The target was a DUF2203 family protein from Chloroflexota.

Target sequence: MTRYFTLEEAQELVNWLEEIFNGLSKLLKRLDELNDNIEQLENPVISNGLDDVVTQRIESMEQELSQTLTKINEQIQTVHQRGILVKSIQNGLVDFPYIFEDREVYLCWHSGEQEIKYWHEIDTGFPGRKPL

Starting nanobody, numbered sequentially along the chain: QVQLQESGGGLVQAGGSLRLSCAASGQTRSLKVMGWFRQAPGKEREFVALINLSGSFRYYADSVQGRFTISRDNAETTVYLQMNSLKPEDTAVYYCAAGTKFGGIFPDDYDYWGQGTQVTVSS

Folding the sequences together gives this model.
Amino acid sequence: MTRYFTLEEAQELVNWLEEIFNGLSKLLKRLDELNDNIEQLENPVISNGLDDVVTQRIESMEQELSQTLTKINEQIQTVHQRGILVKSIQNGLVDFPYIFEDREVYLCWHSGEQEIKYWHEIDTGFPGRKPL
Amino acid sequence: QVQLQESGGGLVQAGGSLRLSCAASGQTRSLKVMGWFRQAPGKEREFVALINLSGSFRYYADSVQGRFTISRDNAETTVYLQMNSLKPEDTAVYYCAAGTKFGGIFPDDYDYWGQGTQVTVSS
Repeated sequence: MTRYFTLEEAQELVNWLEEIFNGLSKLLKRLDELNDNIEQLENPVISNGLDDVVTQRIESMEQELSQTLTKINEQIQTVHQRGILVKSIQNGLVDFPYIFEDREVYLCWHSGEQEIKYWHEIDTGFPGRKPL
Repeated sequence: QVQLQESGGGLVQAGGSLRLSCAASGQTRSLKVMGWFRQAPGKEREFVALINLSGSFRYYADSVQGRFTISRDNAETTVYLQMNSLKPEDTAVYYCAAGTKFGGIFPDDYDYWGQGTQVTVSS
């Protein structure tokens, strides 16, 4: 069941969304770093083969990689639980269900925007957004 | 520029198995991750599984854990999805995806996409 926002309700969540997406950006960077480290340790030219110490390091980083993926999913679920639609993690793009002139549209927010200033039709997305 | 080509979809009875393949071609040296997503009619594309470049790290959606296995053949830059114990709810178009960053489980974490292959699981 879709929750609809007033503009005021959505504006009150902007700072929280910015905190969420700043955290997600750090988690995404950590994923990439962990994977690079795992791939480097598994390269026999660099690591001179695998021993018990190297194997345990790889297993530890794989555990962290899994935990980080789970944390990203949990953070996105907290946004979804409020009825906000995440459209892009990497670009920090969300839509708020909104009623305009008796029809459903989306209020549109992009990470870095200090307030919600745009809306778009359900089927046009970010490229079709219009000022309020 | 990377091209992805899926194959191996089809019709199968519940409890059966299928193996999907995804061949990558072009500038594949920049890829860090490949994965599978699926889309059932009227639903958004959802994550199924991912695998890193070496094949050492694999990660699965909860709904397929223990039933699906992702693997790869690095010599041919091909990724496989072995799907066992198939259920009617696994019916979807399955998409291969690849990324130049090891990003995550959302579609916009992936830079390249195949055209999809249909999997239909009948009861």

Every structure and every effect on binding described here was computed, not measured.

The first design, p.Phe102Pro + p.Phe106Tyr, was predicted to diminish binding sharply. In the binder's CDR3, Phe102 had rested on target Leu31, Asn35 and Leu65 and made a backbone hydrogen bond to Asp32, while Phe106 lay against target Ile76 and Ile89. Proline cannot donate a backbone hydrogen bond, and tyrosine brings a hydroxyl to a greasy patch. Either could have hurt, but no reliable pose emerged to show which.

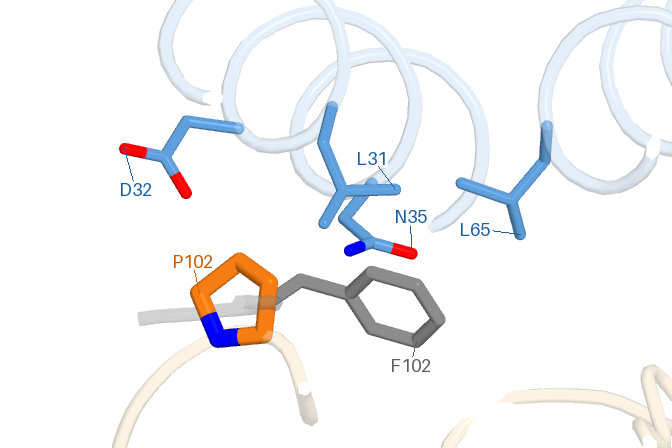
The p.Phe102Pro replacement (old side chain gray, new orange) with target Leu31, Asp32, Asn35 and Leu65 (blue). Each close-up shows one of several predicted models, with close polar atoms joined by dashes; the description keeps to bonds found in a majority of the models.

With p.Ser56Gly + p.Gly104Ala, the nanobody scored far below the starting sequence, which remained the working design. CDR2's Ser56 gave up its hydrogen bond to target Glu42, and Ala104 lost the glycine's faint contact with target Leu31 and Leu69. Binder bonds to target Asp32 and Glu39 also disappeared, suggesting that small changes had unsettled both loops.

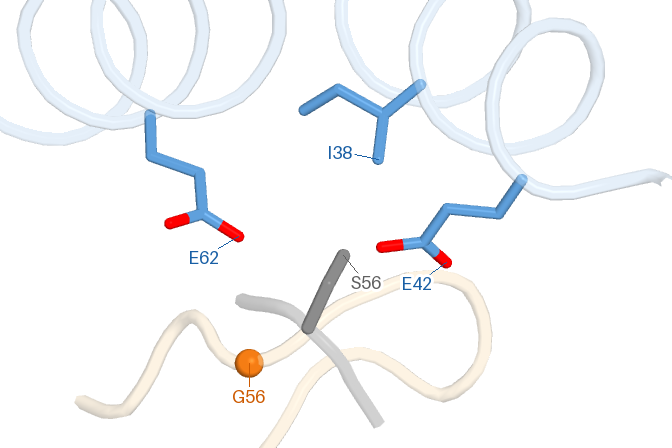
The p.Ser56Gly replacement near target Ile38, Glu42 and Glu62.

The pair p.Ser56Val + p.Ile105Lys was predicted to be neutral and was not kept. Val56 traded the bond to target Glu42 for packing against Ile38 and Glu62, while Lys105 only grazed target Asn73, where isoleucine had packed. The pose shifted, and new contacts, including a hydrogen bond from binder Tyr59 to Asn73, may have offset the losses.

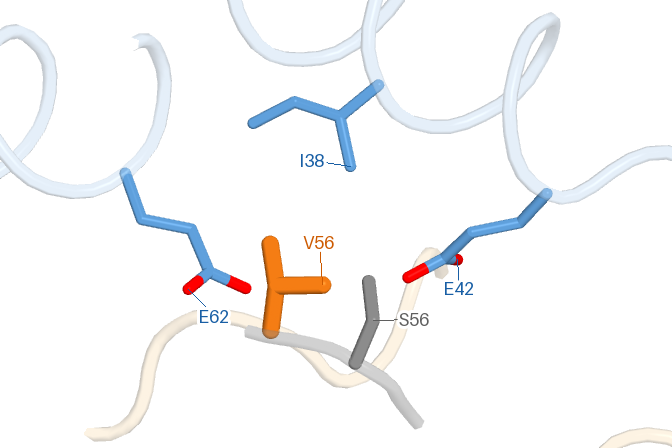
The p.Ser56Val replacement beside target Ile38, Glu42 and Glu62.

Next, p.Ser54Asp + p.Ser56Glu was expected to reduce affinity greatly. The two CDR2 serines had hydrogen-bonded to target Glu39 and Glu42. Asp54 now put a negative charge next to Glu39, and Glu56 scarcely reached target Glu42 and Glu62. Repulsion from this acidic surface was a likely cause.

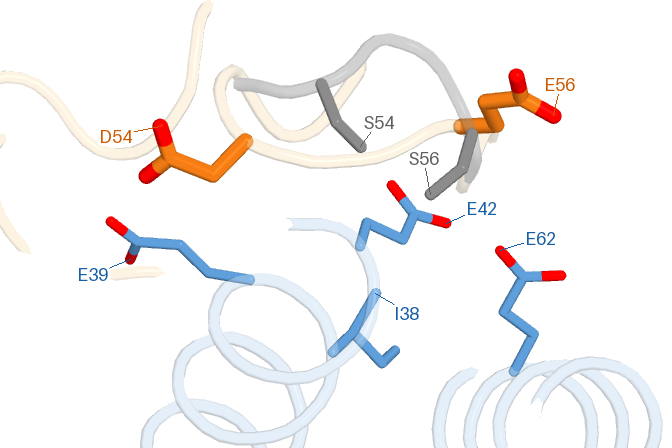
The p.Ser54Asp and p.Ser56Glu replacements with target Ile38, Glu39, Glu42 and Glu62.

The design carrying p.Asn52Asp + p.Ser54Gln + p.Phe102Tyr was far inferior by the score. Binder Asn52 had hydrogen-bonded to target Asn35 and Glu39, so aspartate there would face another acid. The changes also lengthened residue 54 and added a hydroxyl to the ring that had lain on target Leu31 and Leu65. Without a trustworthy pose, these explanations stayed tentative.

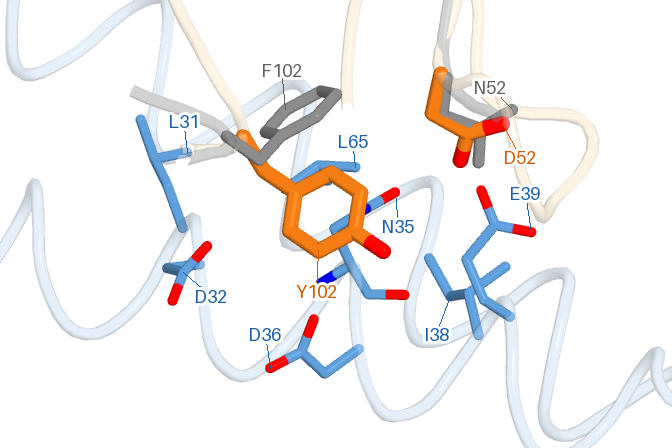
The p.Phe102Tyr and p.Asn52Asp replacements, laid onto the earlier pose, with target Leu31, Asn35, Glu39 and Leu65.

Combining p.Ser56Asn + p.Phe57Gly was predicted to be deleterious. Binder Phe57 had covered target Glu62, Leu65 and Leu69, whereas glycine held no lasting contact. Asn56 leaned on target Glu62 instead of bonding to Glu42, and the pose moved. Uncovering the two leucines plausibly contributed.

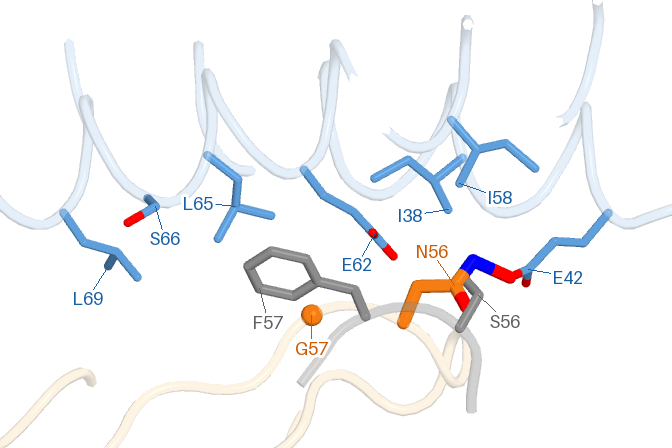
The p.Ser56Asn and p.Phe57Gly replacements near target Glu42, Glu62, Leu65 and Leu69.

On its own, p.Phe106Leu was predicted to boost binding. Leucine kept the ring's contacts with target Ile76 and Ile89 and added Val86 and Ser88, while neighboring binder Ile105 also reached Ile76. A smaller, branched side chain apparently fitted better where the target's helix met its strand. This became the working design.

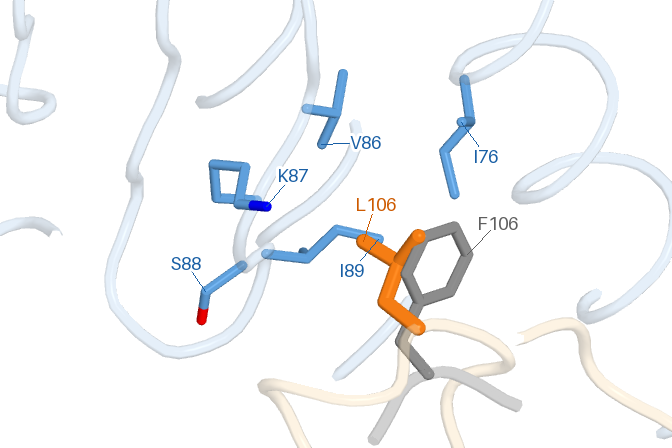
The p.Phe106Leu replacement among target Ile76, Val86, Ser88 and Ile89.

Adding p.Lys32Arg + p.Asn52Phe gave a design that scored far below it. In CDR1, Lys32 had formed salt bridges with target Asp32 and Asp36, but in a shifted pose the arginine paired with Glu42. Phe52 met target Leu65, and the hydrogen bonds from binder residues 52 to 54 to target Glu39 were lost. The rearrangement may have mattered more than either side chain's own chemistry.

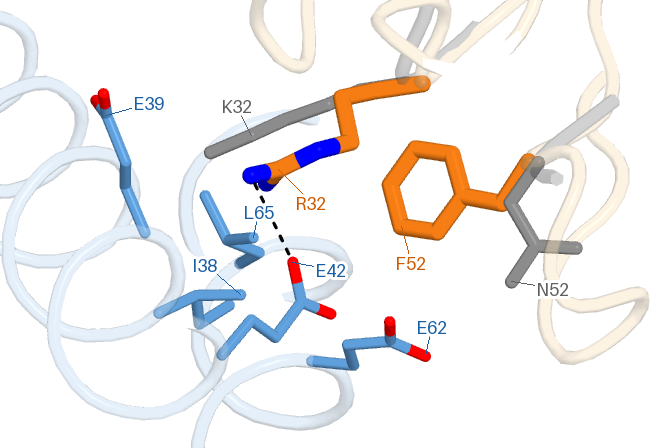
The p.Asn52Phe and p.Lys32Arg replacements, with the old binder laid onto the new pose, near target Glu39, Glu42 and Leu65.

The combination p.Lys32Arg + p.Lys101Phe + p.Phe102Leu was expected to enhance affinity. Here Arg32 kept the salt bridges to target Asp32 and Asp36. Lys101 had packed only on target Gln90, while Phe101 also covered Leu28 and Ile89. Leu102 held target Leu31 and Asn35 but let go of Leu65 and the backbone bond to Asp32. Broader hydrophobic coverage was a plausible benefit, though no single replacement could be credited. All three entered the working design.

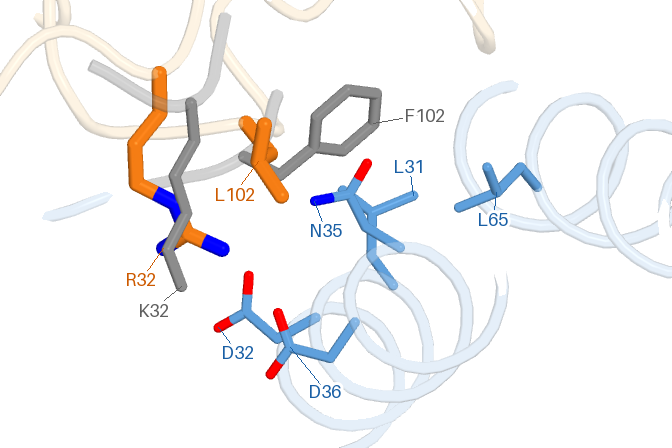
The p.Phe102Leu and p.Lys32Arg replacements with target Leu31, Asp32, Asn35, Asp36 and Leu65.

From there, p.Ser54Arg + p.Ser56Val + p.Gly103Arg was predicted to be strongly deleterious. Arg54 packed on target Ile38 and Glu42, while Val56 lost the serine's light contacts. Gly103 had sat close to target Leu28, Leu31, Leu69 and Ile89, and a long, charged residue probably did not fit there. The pose shifted, with Arg103 forming a salt bridge to target Asp32 as binder Arg32 lost its own.

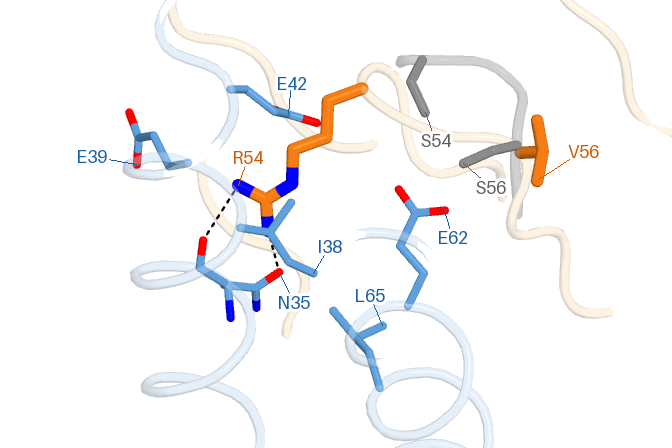
The p.Ser54Arg and p.Ser56Val replacements, with the old binder laid onto the new pose, near target Ile38, Glu39 and Glu42.

In CDR3, p.Thr100Leu + p.Asp108Leu + p.Asp109Glu was expected to cut affinity substantially. Leu100 lost threonine's slight touch on target Gln90, Leu108 packed on target Lys87 and Ser88, and Glu109 preserved aspartate's hydrogen bonds to target Ser88, Ile89 and Gln90. Binder Phe101 and Ile105 slipped off Ile89, but the contacts only partly explained so large a drop.

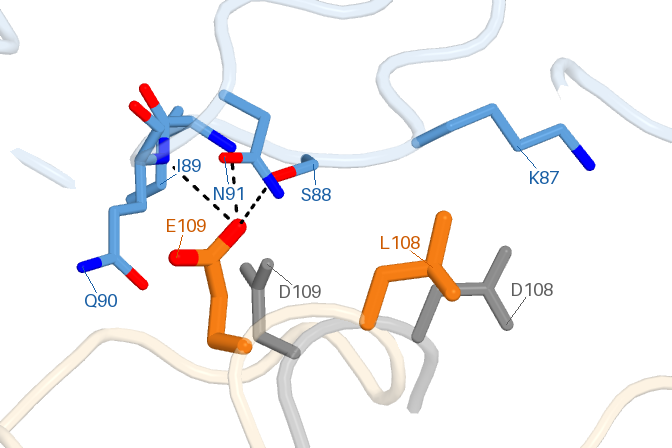
The p.Asp109Glu and p.Asp108Leu replacements along target Lys87, Ser88, Ile89 and Gln90.

The design with p.Ser56Ala + p.Asp108Ser was much inferior to the working design by the score. Both original residues had only brushed the target. Ala56 still grazed target Glu62, and Ser108 gained a hydrogen bond to the backbone of target Lys87. However, binder Leu106 and Asp109 both lost hold of target Ser88, which may have outweighed that gain.

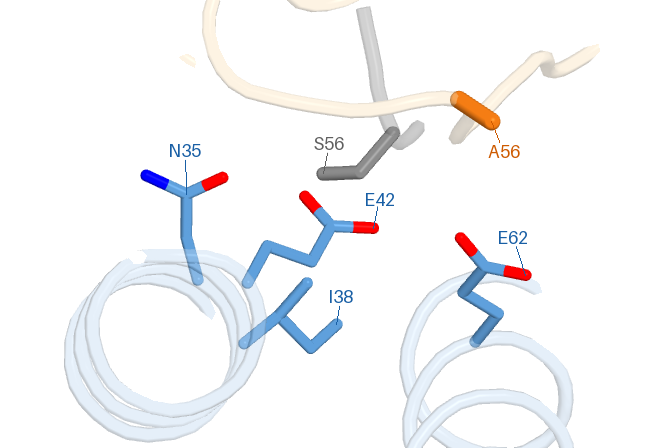
The p.Ser56Ala replacement near target Asn35, Ile38, Glu42 and Glu62.

Taken alone, p.Asp108Leu was predicted to leave binding about the same. Leucine packed against target Lys87, which aspartate had hardly touched, so this position did not seem to need its charge. The result also suggested that Leu108 alone had not caused the earlier three-residue drop. The working design kept its aspartate.

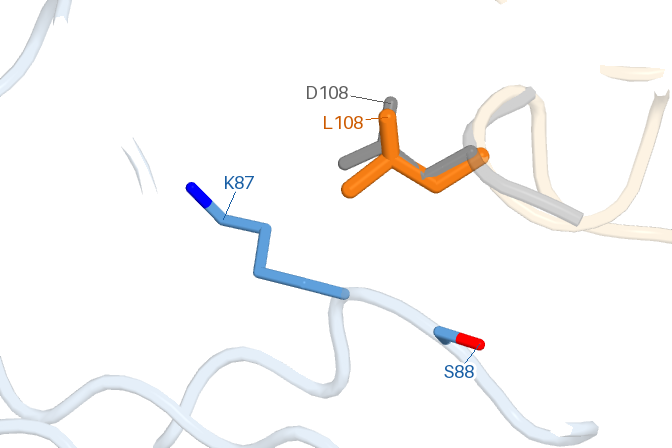
The p.Asp108Leu replacement beside target Lys87 and Ser88.

For p.Arg32Gly + p.Ser56Asp + p.Phe101Met, the prediction was a steep loss of binding. The design removed the arginine that bridged target Asp32 and Asp36, placed an acid near target Glu42 and Glu62, and gave up the ring on target Leu28 and Ile89. Each was a plausible liability, but the model found no dependable pose.

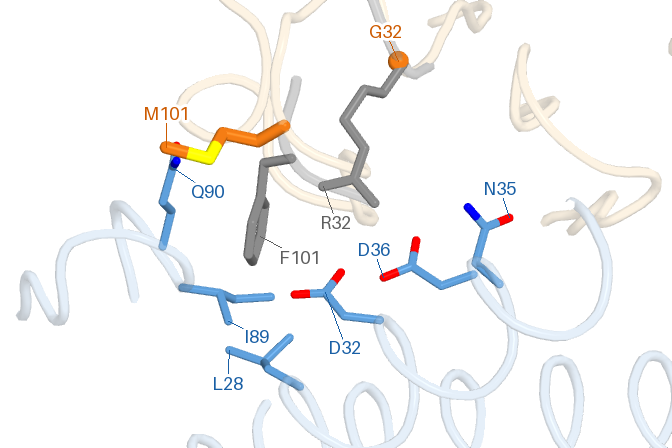
The p.Phe101Met and p.Arg32Gly replacements, laid onto the earlier pose, with target Leu28, Asp32, Asp36 and Ile89.

In CDR2, p.Asn52Phe + p.Phe57Val scored above the working design. Phe52 exchanged a hydrogen bond to target Asn35 for packing on Leu65 and Leu69, which Phe57 had covered, and Val57 settled against target Glu62 and Leu65. Binder Ser54 took over the bond to Asn35, and the Gly55 backbone bonded to target Glu42. Phe52 had fared poorly with Phe57 still present, so the smaller valine may have made room for it, although CDR3 had also changed since then. Both replacements were carried forward.

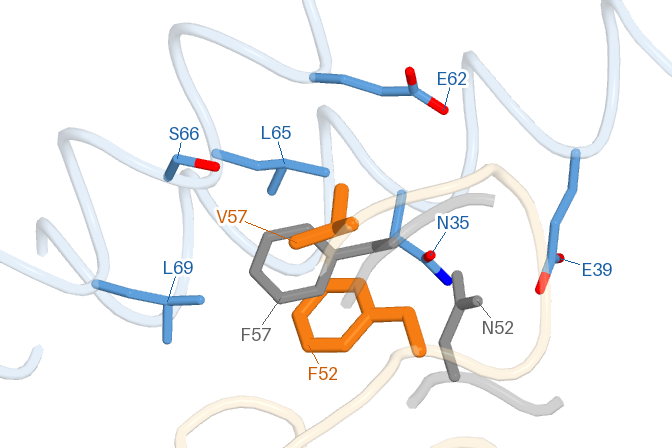
The p.Phe57Val and p.Asn52Phe replacements with target Asn35, Glu62, Leu65 and Leu69.

The single replacement p.Phe101Trp was predicted to diminish binding. Tryptophan retained target Leu28 and Gln90 but lost Ile89, as did binder Ile105 and Leu106. The larger ring seemed to disturb the CDR3 cluster around that isoleucine, and Phe101 stayed.

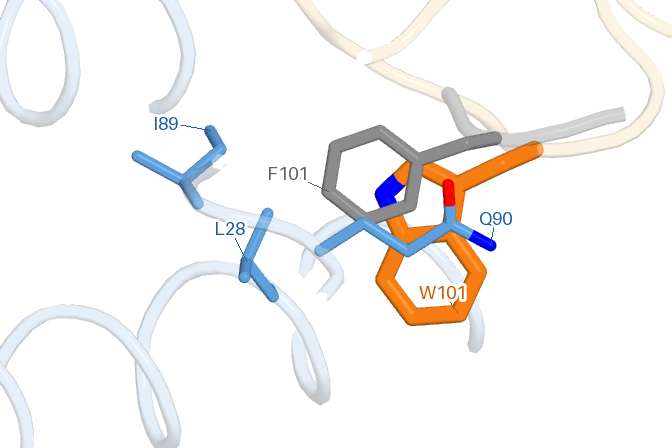
The p.Phe101Trp replacement with target Leu28, Ile89 and Gln90.

The best design overall carried p.Lys32Arg + p.Asn52Phe + p.Phe57Val + p.Lys101Phe + p.Phe102Leu + p.Phe106Leu. It scored far above the starting nanobody, and its interface was modelled with confidence.

Final sequence: QVQLQESGGGLVQAGGSLRLSCAASGQTRSLRVMGWFRQAPGKEREFVALIFLSGSVRYYADSVQGRFTISRDNAETTVYLQMNSLKPEDTAVYYCAAGTFLGGILPDDYDYWGQGTQVTVSS

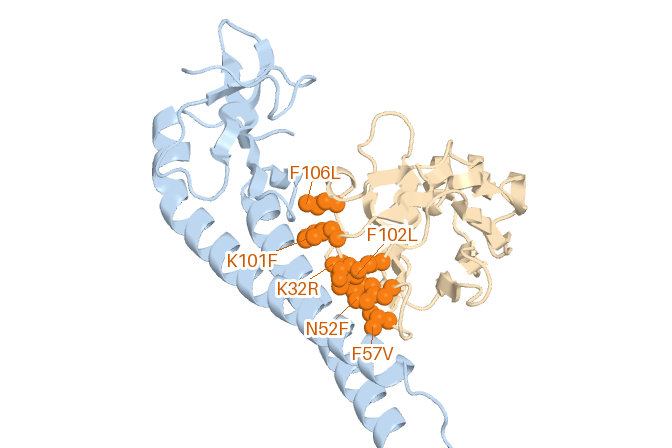
The final complex, with the target pale blue, the binder pale orange and the side chains that differ from the start as orange spheres.

The predictions favored hydrophobic side chains of well-matched size. In CDR3, binder Phe101, Ile105 and Leu106 gathered around target Ile89, with Leu102 on target Leu31. Single replacements supported leucine over phenylalanine at 106 and phenylalanine over tryptophan at 101. In CDR2, Phe52 and Val57 worked as a pair over target Leu65, with Phe52 and Tyr59 covering Leu69.

Around that packing, the predictions favored a positive residue at binder position 32 facing target Asp32, small polar residues at 54 and 56 beside the target's glutamates, and Asp109 bonding to target Ser88, Ile89 and Gln90. Binder position 108 tolerated leucine without gain. Designs that added acids to CDR2, enlarged Gly103 or Gly104, or stripped the side chain from 32 or 57 all scored lower, though each carried other replacements that could have shared the blame.